The target was a Cro/CI family transcriptional regulator from Alphaproteobacteria.

Target sequence: MRRRNMDLRLVVGANIRALREARGVPQDELAHVAEIHPTYLSGIENGKRNISLRVLERLAAALVVSEAELVRRKNQ

Starting antibody Fv, numbered sequentially along each chain: VH: QVQLVQSGAEVKKPGASVKVSCKASGYTFTYYYINWMRQAPGQGLEWMGWIDVAKGETTYADKFQGRVTFTLDTSISTAYMELSRLRSDDTAVYYCARAFIVNAPLDYWGQGTLVTVSS VL: DVVMTQSPLSLPVTLGQPASISCRSSQSLLNEFGVDILHWYLQKPGQSPQLLIYLVSKRSSGVPDRFSGSGSGTDFTLKISRVEAEDVGVYYCMQTLQDPYTFGQGTKLEIK

The predicted pose of the binder on its target:
Amino acid sequence: MRRRNMDLRLVVGANIRALREARGVPQDELAHVAEIHPTYLSGIENGKRNISLRVLERLAAALVVSEAELVRRKNQ
Amino acid sequence: QVQLVQSGAEVKKPGASVKVSCKASGYTFTYYYINWMRQAPGQGLEWMGWIDVAKGETTYADKFQGRVTFTLDTSISTAYMELSRLRSDDTAVYYCARAFIVNAPLDYWGQGTLVTVSS
Amino acid sequence: DVVMTQSPLSLPVTLGQPASISCRSSQSLLNEFGVDILHWYLQKPGQSPQLLIYLVSKRSSGVPDRFSGSGSGTDFTLKISRVEAEDVGVYYCMQTLQDPYTFGQGTKLEIK
């Protein structure tokens, strides 16, 4: 029996995008507050970047969620 | 460099109105909320409300509802607070400060504007 | 309204010694995403307040690591490991969880 978990980069990227969009925040605004380049945030949200714990912490703080919320695997 | 520069000190008589400006620079004005606080001489800090700069939506603390109005001129990156029907106990230093989103801290503050209300 | 209660209100400290300030809220400050929405400000004499610690324990840019924050729910603490002369002023805790946003009464830190 094989189980496949979604790549964690895709999970984190999807969570960041969903939280940002739920708050009505454009991608460039979040990138500015998190002190990262907008192109880098675009790559993060699309699951193309392996981010540092420091970047994760800044994004969580900017979105006012826990770091755990950003890495949380959602059912389905 | 983020800055919030407020208008100068004002002296008003009871019953008058005052309008304090808060000019933002060093960041994109529409990305942030502007909050307004005051501090009576020798006293603590009191929150008056906020304005969502992007949407123009406002929240006023109940104590000030009906006497305070927040407005914007986004073309010059400036927020305004107007307090009407002034009383002597409105004498305070008035501050603006920015916050990114709901629940975020007030990370940068203006220098304060002393408003003195005396007969 | 969420009432924020600080203790002590006056805090004389010897240079180089630790200091600790308590802040208690009348309600939980935990938001729906598992974050306590409590911040600390320092107002130095003659200045506007400056952000020191946000979201309980995160230091604002440029704040020395001798400042630390802790706590959860309704009980929060700001600690200064070694007080310096530039730390003099009034410390406020603040909640931005719900309207109206409220501050503690302030703790005046001074060198004895």
């Amino acid at each position: 029996m094989r189980r496949r978990n979604m790549d964690l980069r895709l999970v984190v990227g999807a969570n960041i995008r969903a939280l940002r969009e739920a708050r009505g925040v454009p991608q460039d605004e979040l990138a500015h507050v998190a002190e990262i380049h907008p192109t880098y945030l675009s790559g993060i949200e699309n699951g193309k970047r392996n981010i540092s714990l420091r970047v994760l912490e800044r994004l969580a703080a900017a979105l006012v969620v826990s770091e755990a919320e950003l890495v949380r695997r959602k059912n389905q | 460099q983020v800055q919030l520069v407020q208008s100068g000190a004002e002296v008003k008589k009871p019953g008058a109105s005052v309008k304090v400006s808060c000019k933002a620079s060093g960041y994109t004005f529409t990305y942030y909320y502007i909050n307004w606080m005051r501090q009576a001489p020798g006293q603590g800090l009191e929150w008056m409300g906020w304005i969502d700069v992007a949407k123009g939506e406002t929240t006023y603390a109940d104590k000030f509802q009906g006497r305070v109005t927040f407005t914007l001129d986004t073309s010059i990156s400036t927020a305004y607070m107007e307090l009407s029907r002034l009383r002597s106990d409105d004498t305070a230093v008035y501050y603006c400060a920015r916050a990114f989103i709901v629940n975020a801290p007030l990370d940068y503050w203006g220098q304060g504007t002393l408003v003195t209300v005396s007969s | 309204d969420v009432v924020m209660t600080q203790s002590p209100l006056s805090l004389p400290v010897t240079l180089g010694q630790p200091a600790s300030i308590s802040c208690r809220s009348s309600q939980s400050l935990l938001n729906e995403f598992g974050v306590d929405i409590l911040h600390w400000y320092l107002q130095k004499p003659g200045q506007s307040p400056q952000l020191l610690i946000y979201l309980v324990s995160k230091r604002s840019s440029g704040v020395p690591d001798r400042f630390s924050g802790s706590g959860s729910g309704t009980d929060f603490t700001l600690k200064i490991s070694r007080v310096e002369a530039e730390d003099v002023g009034v410390y406020y805790c603040m909640q931005t969880l719900q309207d109206p946003y409220t501050f503690g009464q302030g703790t005046k830190l001074e060198i004895k």

All structures and outcomes were predictions, with no experiment behind them.

## Design 1

Glutamine in place of heavy-chain Asn103 lengthened a CDR-H3 side chain that had rested against target Val64. The design ranked better than the start and was carried forward. Gln103 only grazed Val64, so the contacts did not explain the gain.

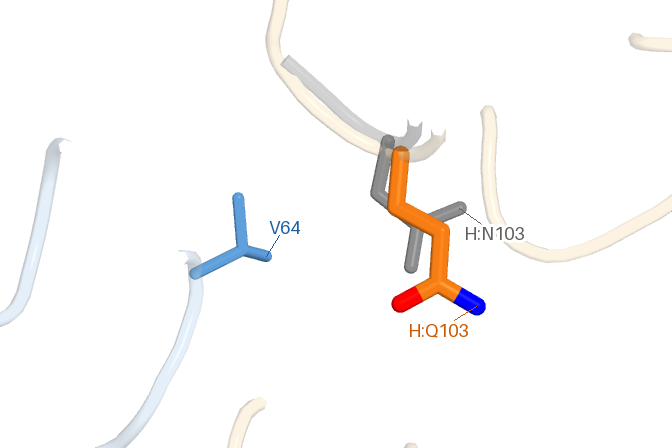
Glutamine in place of heavy-chain Asn103 near target Val64, with the old side chain gray, the new one orange and target residues blue. Dashes in these pictures mark polar contacts in a single prediction; some don't hold up in repeat predictions, and the text doesn't count them.

## Design 2

CDR-L1 received glutamate in place of light-chain Asn31, which had hydrogen-bonded to the backbone of target Val64, and phenylalanine in place of light-chain Val35, which had touched target Val65 and Ser66. Predicted affinity decreased sharply, and no reliable binding mode emerged. A lost hydrogen-bond donor or crowding by the ring could have been responsible.

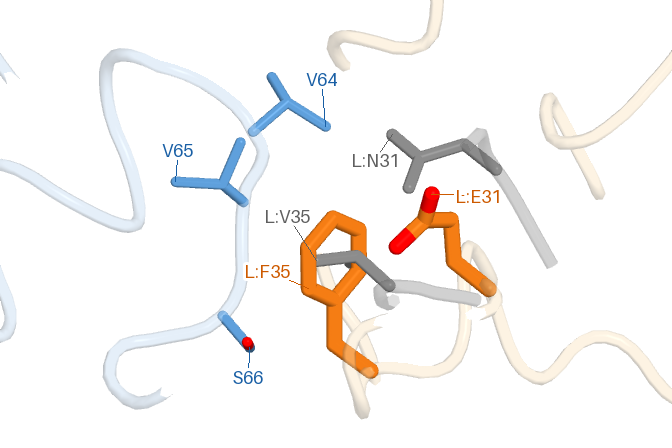
Glutamate and phenylalanine in place of light-chain Asn31 and Val35, with target Val64, Val65 and Ser66.

## Design 3

Aspartate in place of heavy-chain Ala104 put a charge where a methyl group had brushed target Val64. This ranked far worse than the best design so far. The complex could not be modelled confidently, but a carboxylate probably suited these nonpolar surroundings poorly.

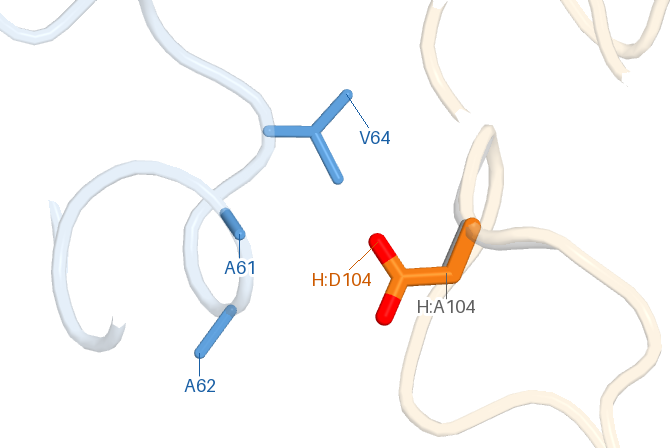
Aspartate in place of heavy-chain Ala104, overlaid on the earlier pose with target Ala61, Ala62 and Val64.

## Design 4

Lysine in place of heavy-chain Asp52 accompanied leucine in place of heavy-chain Phe100. Asp52, in CDR-H2, had made no lasting contact, whereas Phe100, in CDR-H3, had lain against target Val25, Glu29, Leu30 and Val33. Predicted affinity was much higher, and both substitutions were kept.

Lys52 also lacked a stable partner and Leu100 retained only Val25, but heavy-chain Tyr32 now met target Glu29. Leucine may have let CDR-H1 settle closer, or lysine may have complemented the acidic target surface from a distance. Neither substitution was tested alone.

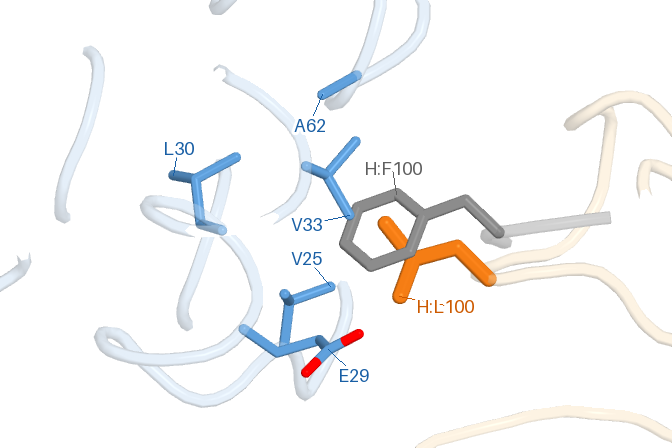
Leucine in place of heavy-chain Phe100, with target Val25, Glu29, Leu30, Val33 and Ala62.

## Design 5

Arginine in place of light-chain Lys58 altered a CDR-L2 residue that had touched target Ala61 and formed a salt bridge with Glu57. Predicted affinity was essentially unchanged, so lysine stayed. Arginine kept Ala61, hydrogen-bonded to the Glu57 backbone and paired with target Glu67, apparently an even trade.

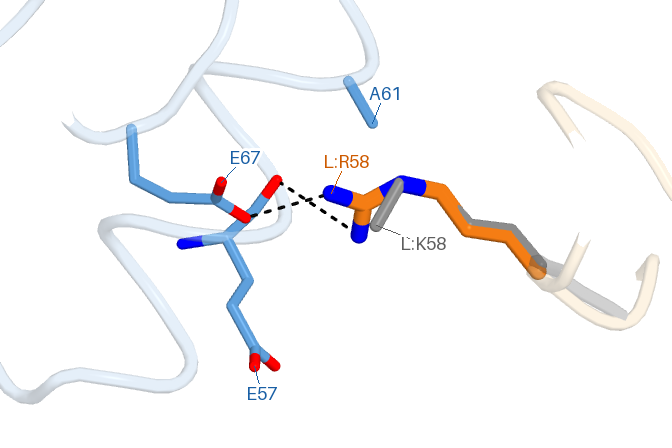
Arginine in place of light-chain Lys58, with target Glu57, Ala61 and Glu67.

## Design 6

CDR-H3 received phenylalanine in place of both heavy-chain Ile101 and Ala104. The isoleucine had contacted target Arg23, Leu63 and Val64, while the alanine had scarcely reached Val64. The modelled interface improved, making this the best design so far.

Phe101 added target Val25 and Ala62 to its partners, and Phe104 met target Val33 and Ala62. Heavy-chain Tyr31 gained a hydrogen bond to target Asp28, and light-chain Val35 and Leu55 reached Val64, although light-chain Lys58 lost its salt bridge. Together, the rings probably buried more of the nonpolar surface spanning the target's helices.

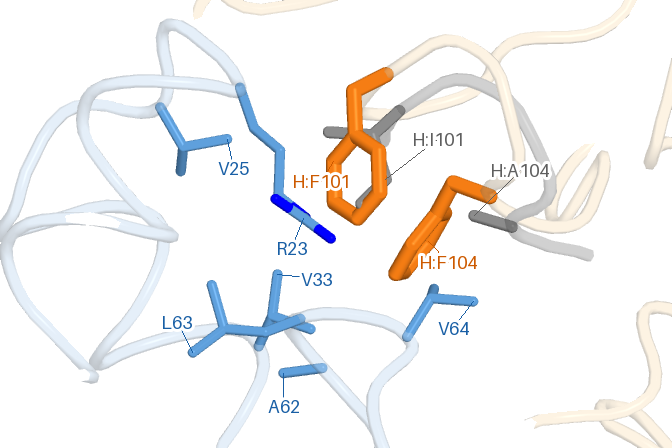
Phenylalanine in place of heavy-chain Ile101 and Ala104, with target Arg23, Val25, Val33, Ala62, Leu63 and Val64.

## Design 7

Valine in place of heavy-chain Phe104 was paired with serine in place of light-chain Phe33. Phe104 had covered target Val33 and Ala62; Phe33, in CDR-L1, had touched target Leu19, Val65 and Glu69 while its backbone hydrogen-bonded to Ser66. The design ranked worse.

Val104 merely skimmed target Ala62 and Val64. Ser33 kept Val65 and hydrogen-bonded to Glu69, but lost Leu19 and Ser66. Reduced packing at either site could have explained the decline.

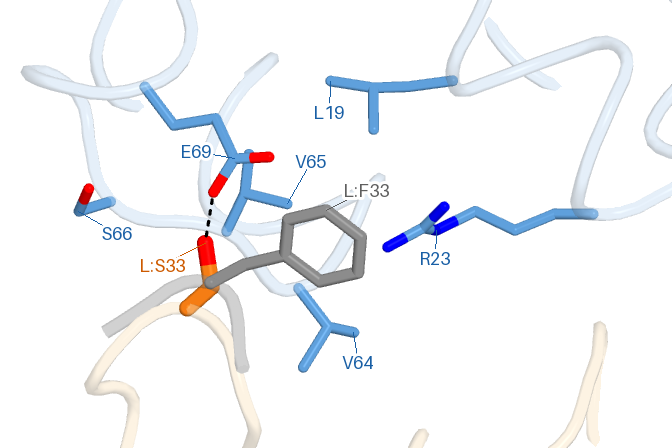
Serine in place of light-chain Phe33, with target Leu19, Val65, Ser66 and Glu69.

## Design 8

Glycine in place of light-chain Val35 removed a side chain lying against target Val64 and Val65. The substitution was expected to hurt. Gly35 made only glancing contact with target Val65 and Ser66, and heavy-chain Tyr31 lost its hydrogen bond. Light-chain Ile37 reached Val64 and light-chain Lys58 gained salt bridges, but these seemingly could not replace the valine's packing.

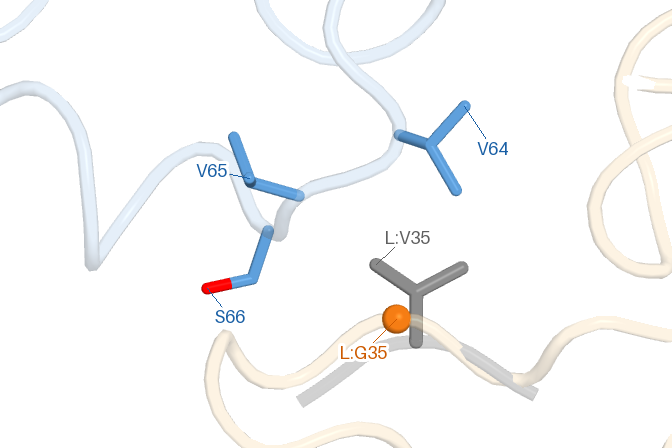
Glycine in place of light-chain Val35, with target Val64, Val65 and Ser66.

## Design 9

CDR-H1 received aspartate in place of heavy-chain Tyr31, which had lain along target Pro26, Asp28 and Glu29 and hydrogen-bonded to Asp28. Predicted affinity was lower. Asp31 held only Pro26 and sat near the similarly charged Glu29, while heavy-chain Phe101 lost target Ala62. Losing tyrosine's packing and hydrogen bond was the likely cost, perhaps with some repulsion.

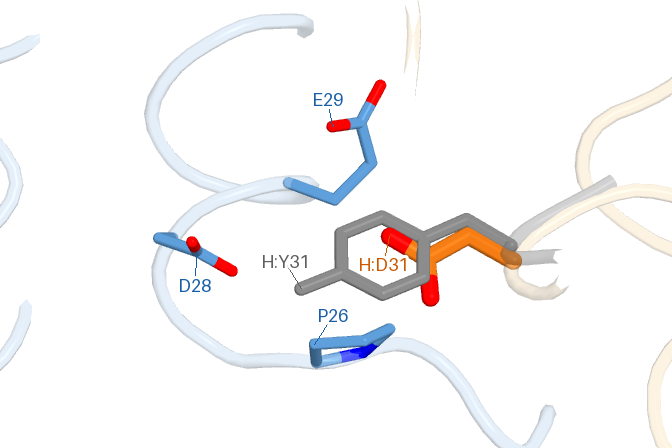
Aspartate in place of heavy-chain Tyr31, with target Pro26, Asp28 and Glu29.

## Design 10

Methionine in place of heavy-chain Phe104 exchanged the ring on target Val33 and Ala62 for a flexible chain. The modelled interface deteriorated. Met104 contacted target Val64 instead, and light-chain Phe33 lost a hydrogen bond to target Ser66. This isolated substitution suggested that the ring's shape mattered beyond its hydrophobicity.

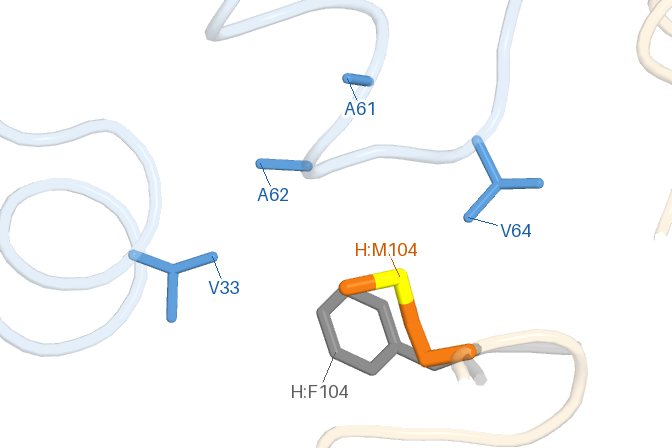
Methionine in place of heavy-chain Phe104, with target Val33, Ala61, Ala62 and Val64.

## Design 11

Phenylalanine in place of light-chain Tyr54 came with glutamate in place of light-chain Lys58. Tyr54, a framework residue, had no persistent target contact, while Lys58 had touched target Ala61. The pair ranked far worse and left the antibody's placement uncertain. Glutamate may have been repelled by target Glu57 and Glu67, though a framework effect could not be excluded.

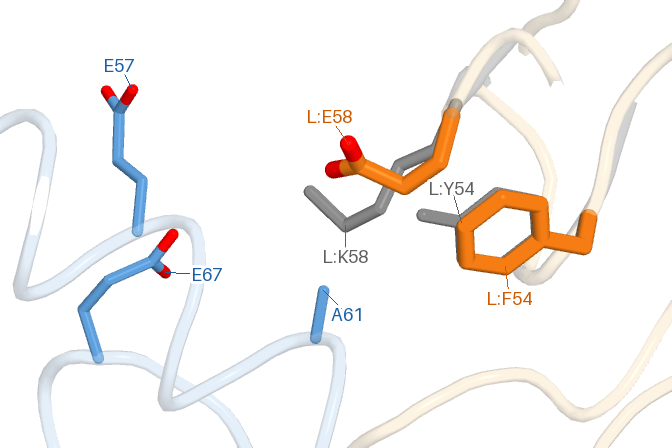
Phenylalanine and glutamate in place of light-chain Tyr54 and Lys58, with target Glu57, Ala61 and Glu67.

## Design 12

Valine in place of light-chain Tyr54 was combined with phenylalanine in place of light-chain Leu55, its CDR-L2 neighbor, which had rested on target Ala61 and Val64. Predicted affinity decreased greatly. With no dependable model of the complex, the cause remained open: the ring might have crowded the target, or valine might have supported the loop poorly.

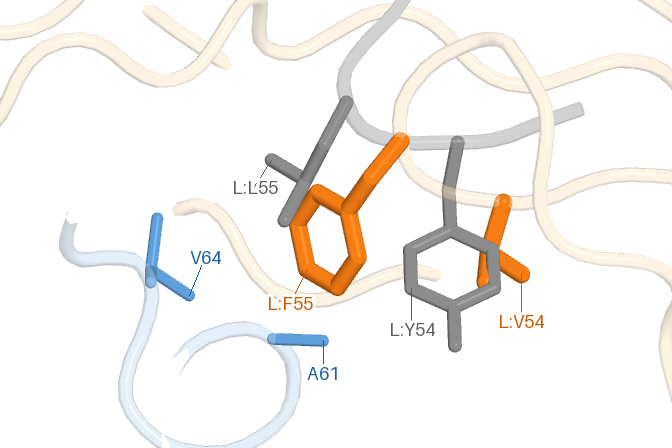
Valine and phenylalanine in place of light-chain Tyr54 and Leu55, with target Ala61 and Val64.

## Design 13

Leucine in place of heavy-chain Phe101 and valine in place of heavy-chain Phe104 removed the rings spanning target Arg23, Val25, Val33 and Ala62 through Val64. The modelled interface deteriorated markedly.

Leu101 retained only Arg23 and Val25, and Val104 touched Val64. Heavy-chain Leu100 picked up Val33, but light-chain Phe33 lost target Leu19 and its backbone pairing with target Ser66. The smaller side chains probably underfilled the central patch and disturbed the light chain's fit.

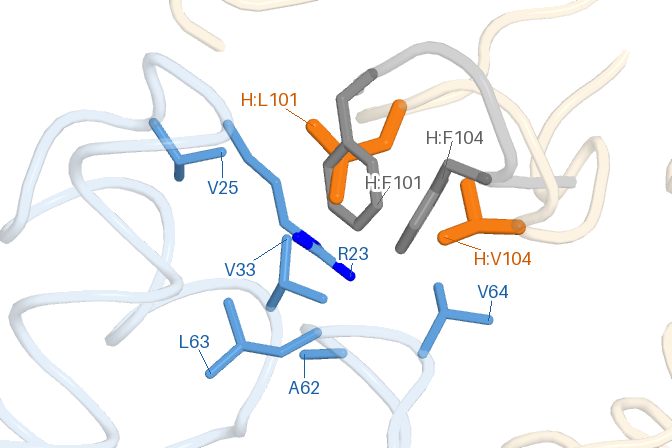
Leucine and valine in place of heavy-chain Phe101 and Phe104, with target Arg23, Val25, Val33, Ala62, Leu63 and Val64.

## Design 14

Tryptophan in place of light-chain Phe33 enlarged the ring against target Leu19, Val65 and Glu69. It ranked about level with the best design so far and was not adopted. Trp33 preserved those contacts and the hydrogen bonds to target Ser66, and also reached target Arg23. Phenylalanine apparently already supplied the useful packing.

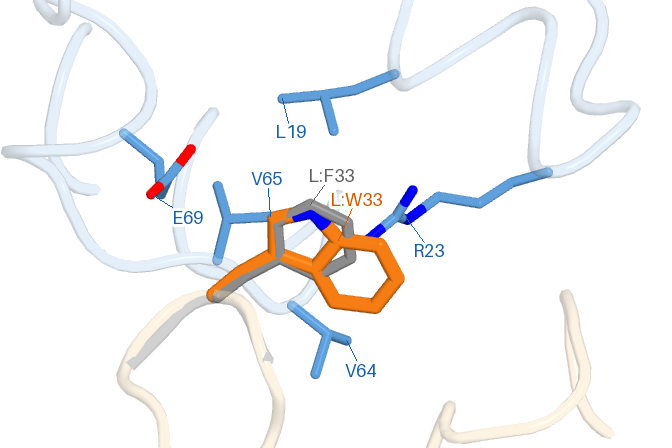
Tryptophan in place of light-chain Phe33, with target Leu19, Arg23, Val65 and Glu69.

## Design 15

Serine in place of heavy-chain Tyr32 accompanied alanine in place of light-chain Gly34. The tyrosine had packed against and hydrogen-bonded to target Glu29; the glycine had brushed target Ser66. Predicted affinity was much lower.

Neither new residue engaged the target consistently, and light-chain Phe33 lost its hydrogen bonds to Ser66. The serine was probably too short to reach Glu29, and alanine may have distorted CDR-L1, but their effects could not be separated.

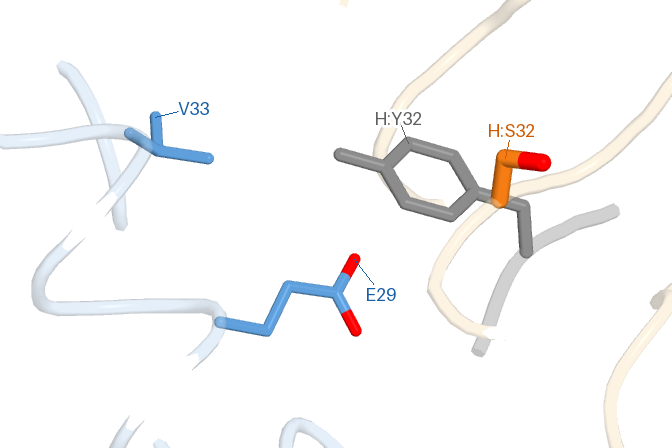
Serine in place of heavy-chain Tyr32, with target Glu29 and Val33.

## Design 16

Lysine in place of heavy-chain Tyr31 put a positive charge where the ring had met target Pro26, Asp28 and Glu29. The design ranked far worse. Lys31 kept Pro26 and formed a salt bridge with Asp28, but lost Glu29. Since both charges lowered predicted affinity here, tyrosine's broad ring and hydrogen bond likely mattered more than charge pairing.

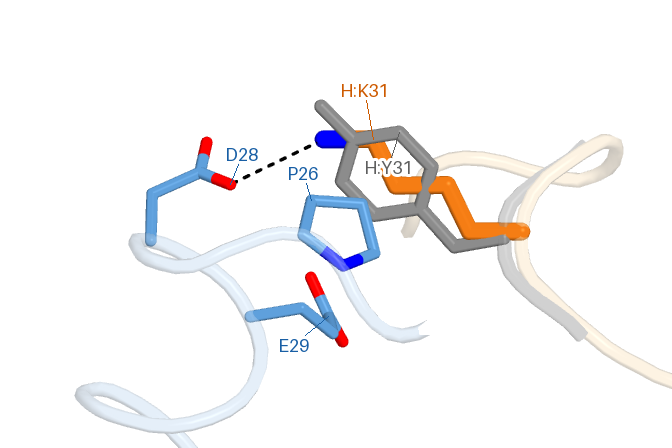
Lysine in place of heavy-chain Tyr31, with target Pro26, Asp28 and Glu29.

## What the predictions favored

Design 6 was the best overall and ranked far better than the start. It carried heavy-chain Lys52, Leu100, Phe101, Gln103 and Phe104, with the light chain unchanged.

Final sequence: VH: QVQLVQSGAEVKKPGASVKVSCKASGYTFTYYYINWMRQAPGQGLEWMGWIKVAKGETTYADKFQGRVTFTLDTSISTAYMELSRLRSDDTAVYYCARALFVQFPLDYWGQGTLVTVSS VL: DVVMTQSPLSLPVTLGQPASISCRSSQSLLNEFGVDILHWYLQKPGQSPQLLIYLVSKRSSGVPDRFSGSGSGTDFTLKISRVEAEDVGVYYCMQTLQDPYTFGQGTKLEIK

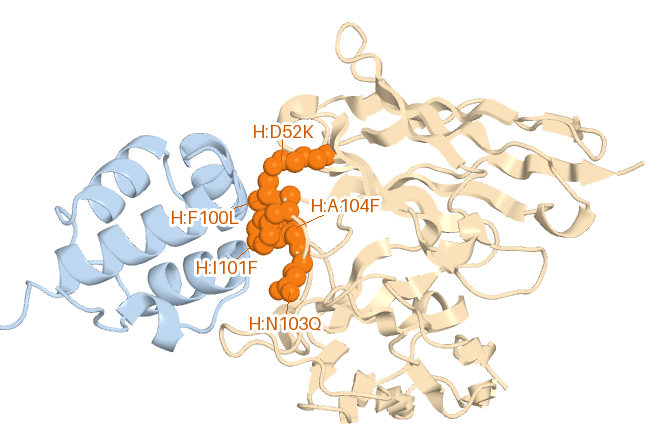
The final complex, with the target pale blue, the antibody pale orange and side chains differing from the start as orange spheres.

The predictions favored aromatic rings at heavy-chain positions 101 and 104, covering the nonpolar patch around target Val25, Val33 and Ala62 through Val64. Heavy-chain Tyr31 and Tyr32 supplied packing and hydrogen bonds at target Asp28 and Glu29. Heavy-chain Lys52 and Leu100 were favored as a pair, and Gln103 for no evident structural reason.

In the light chain, phenylalanine or tryptophan suited position 33, with its backbone bonded to target Ser66. The preferred designs also kept light-chain Asn31 as a hydrogen-bond partner, Gly34 in the loop, aliphatic Val35 and Leu55 around target Val64, and a positive residue at light-chain position 58, although several of these were changed only in pairs.

The changes expected to hurt were charges at heavy-chain position 31, aspartate or methionine at heavy-chain position 104, and glycine at light-chain position 35. So were combinations that shrank the interface rings, enlarged light-chain Val35 or Leu55, or reversed the charge of light-chain Lys58. In these models, new salt bridges did not make up for lost packing.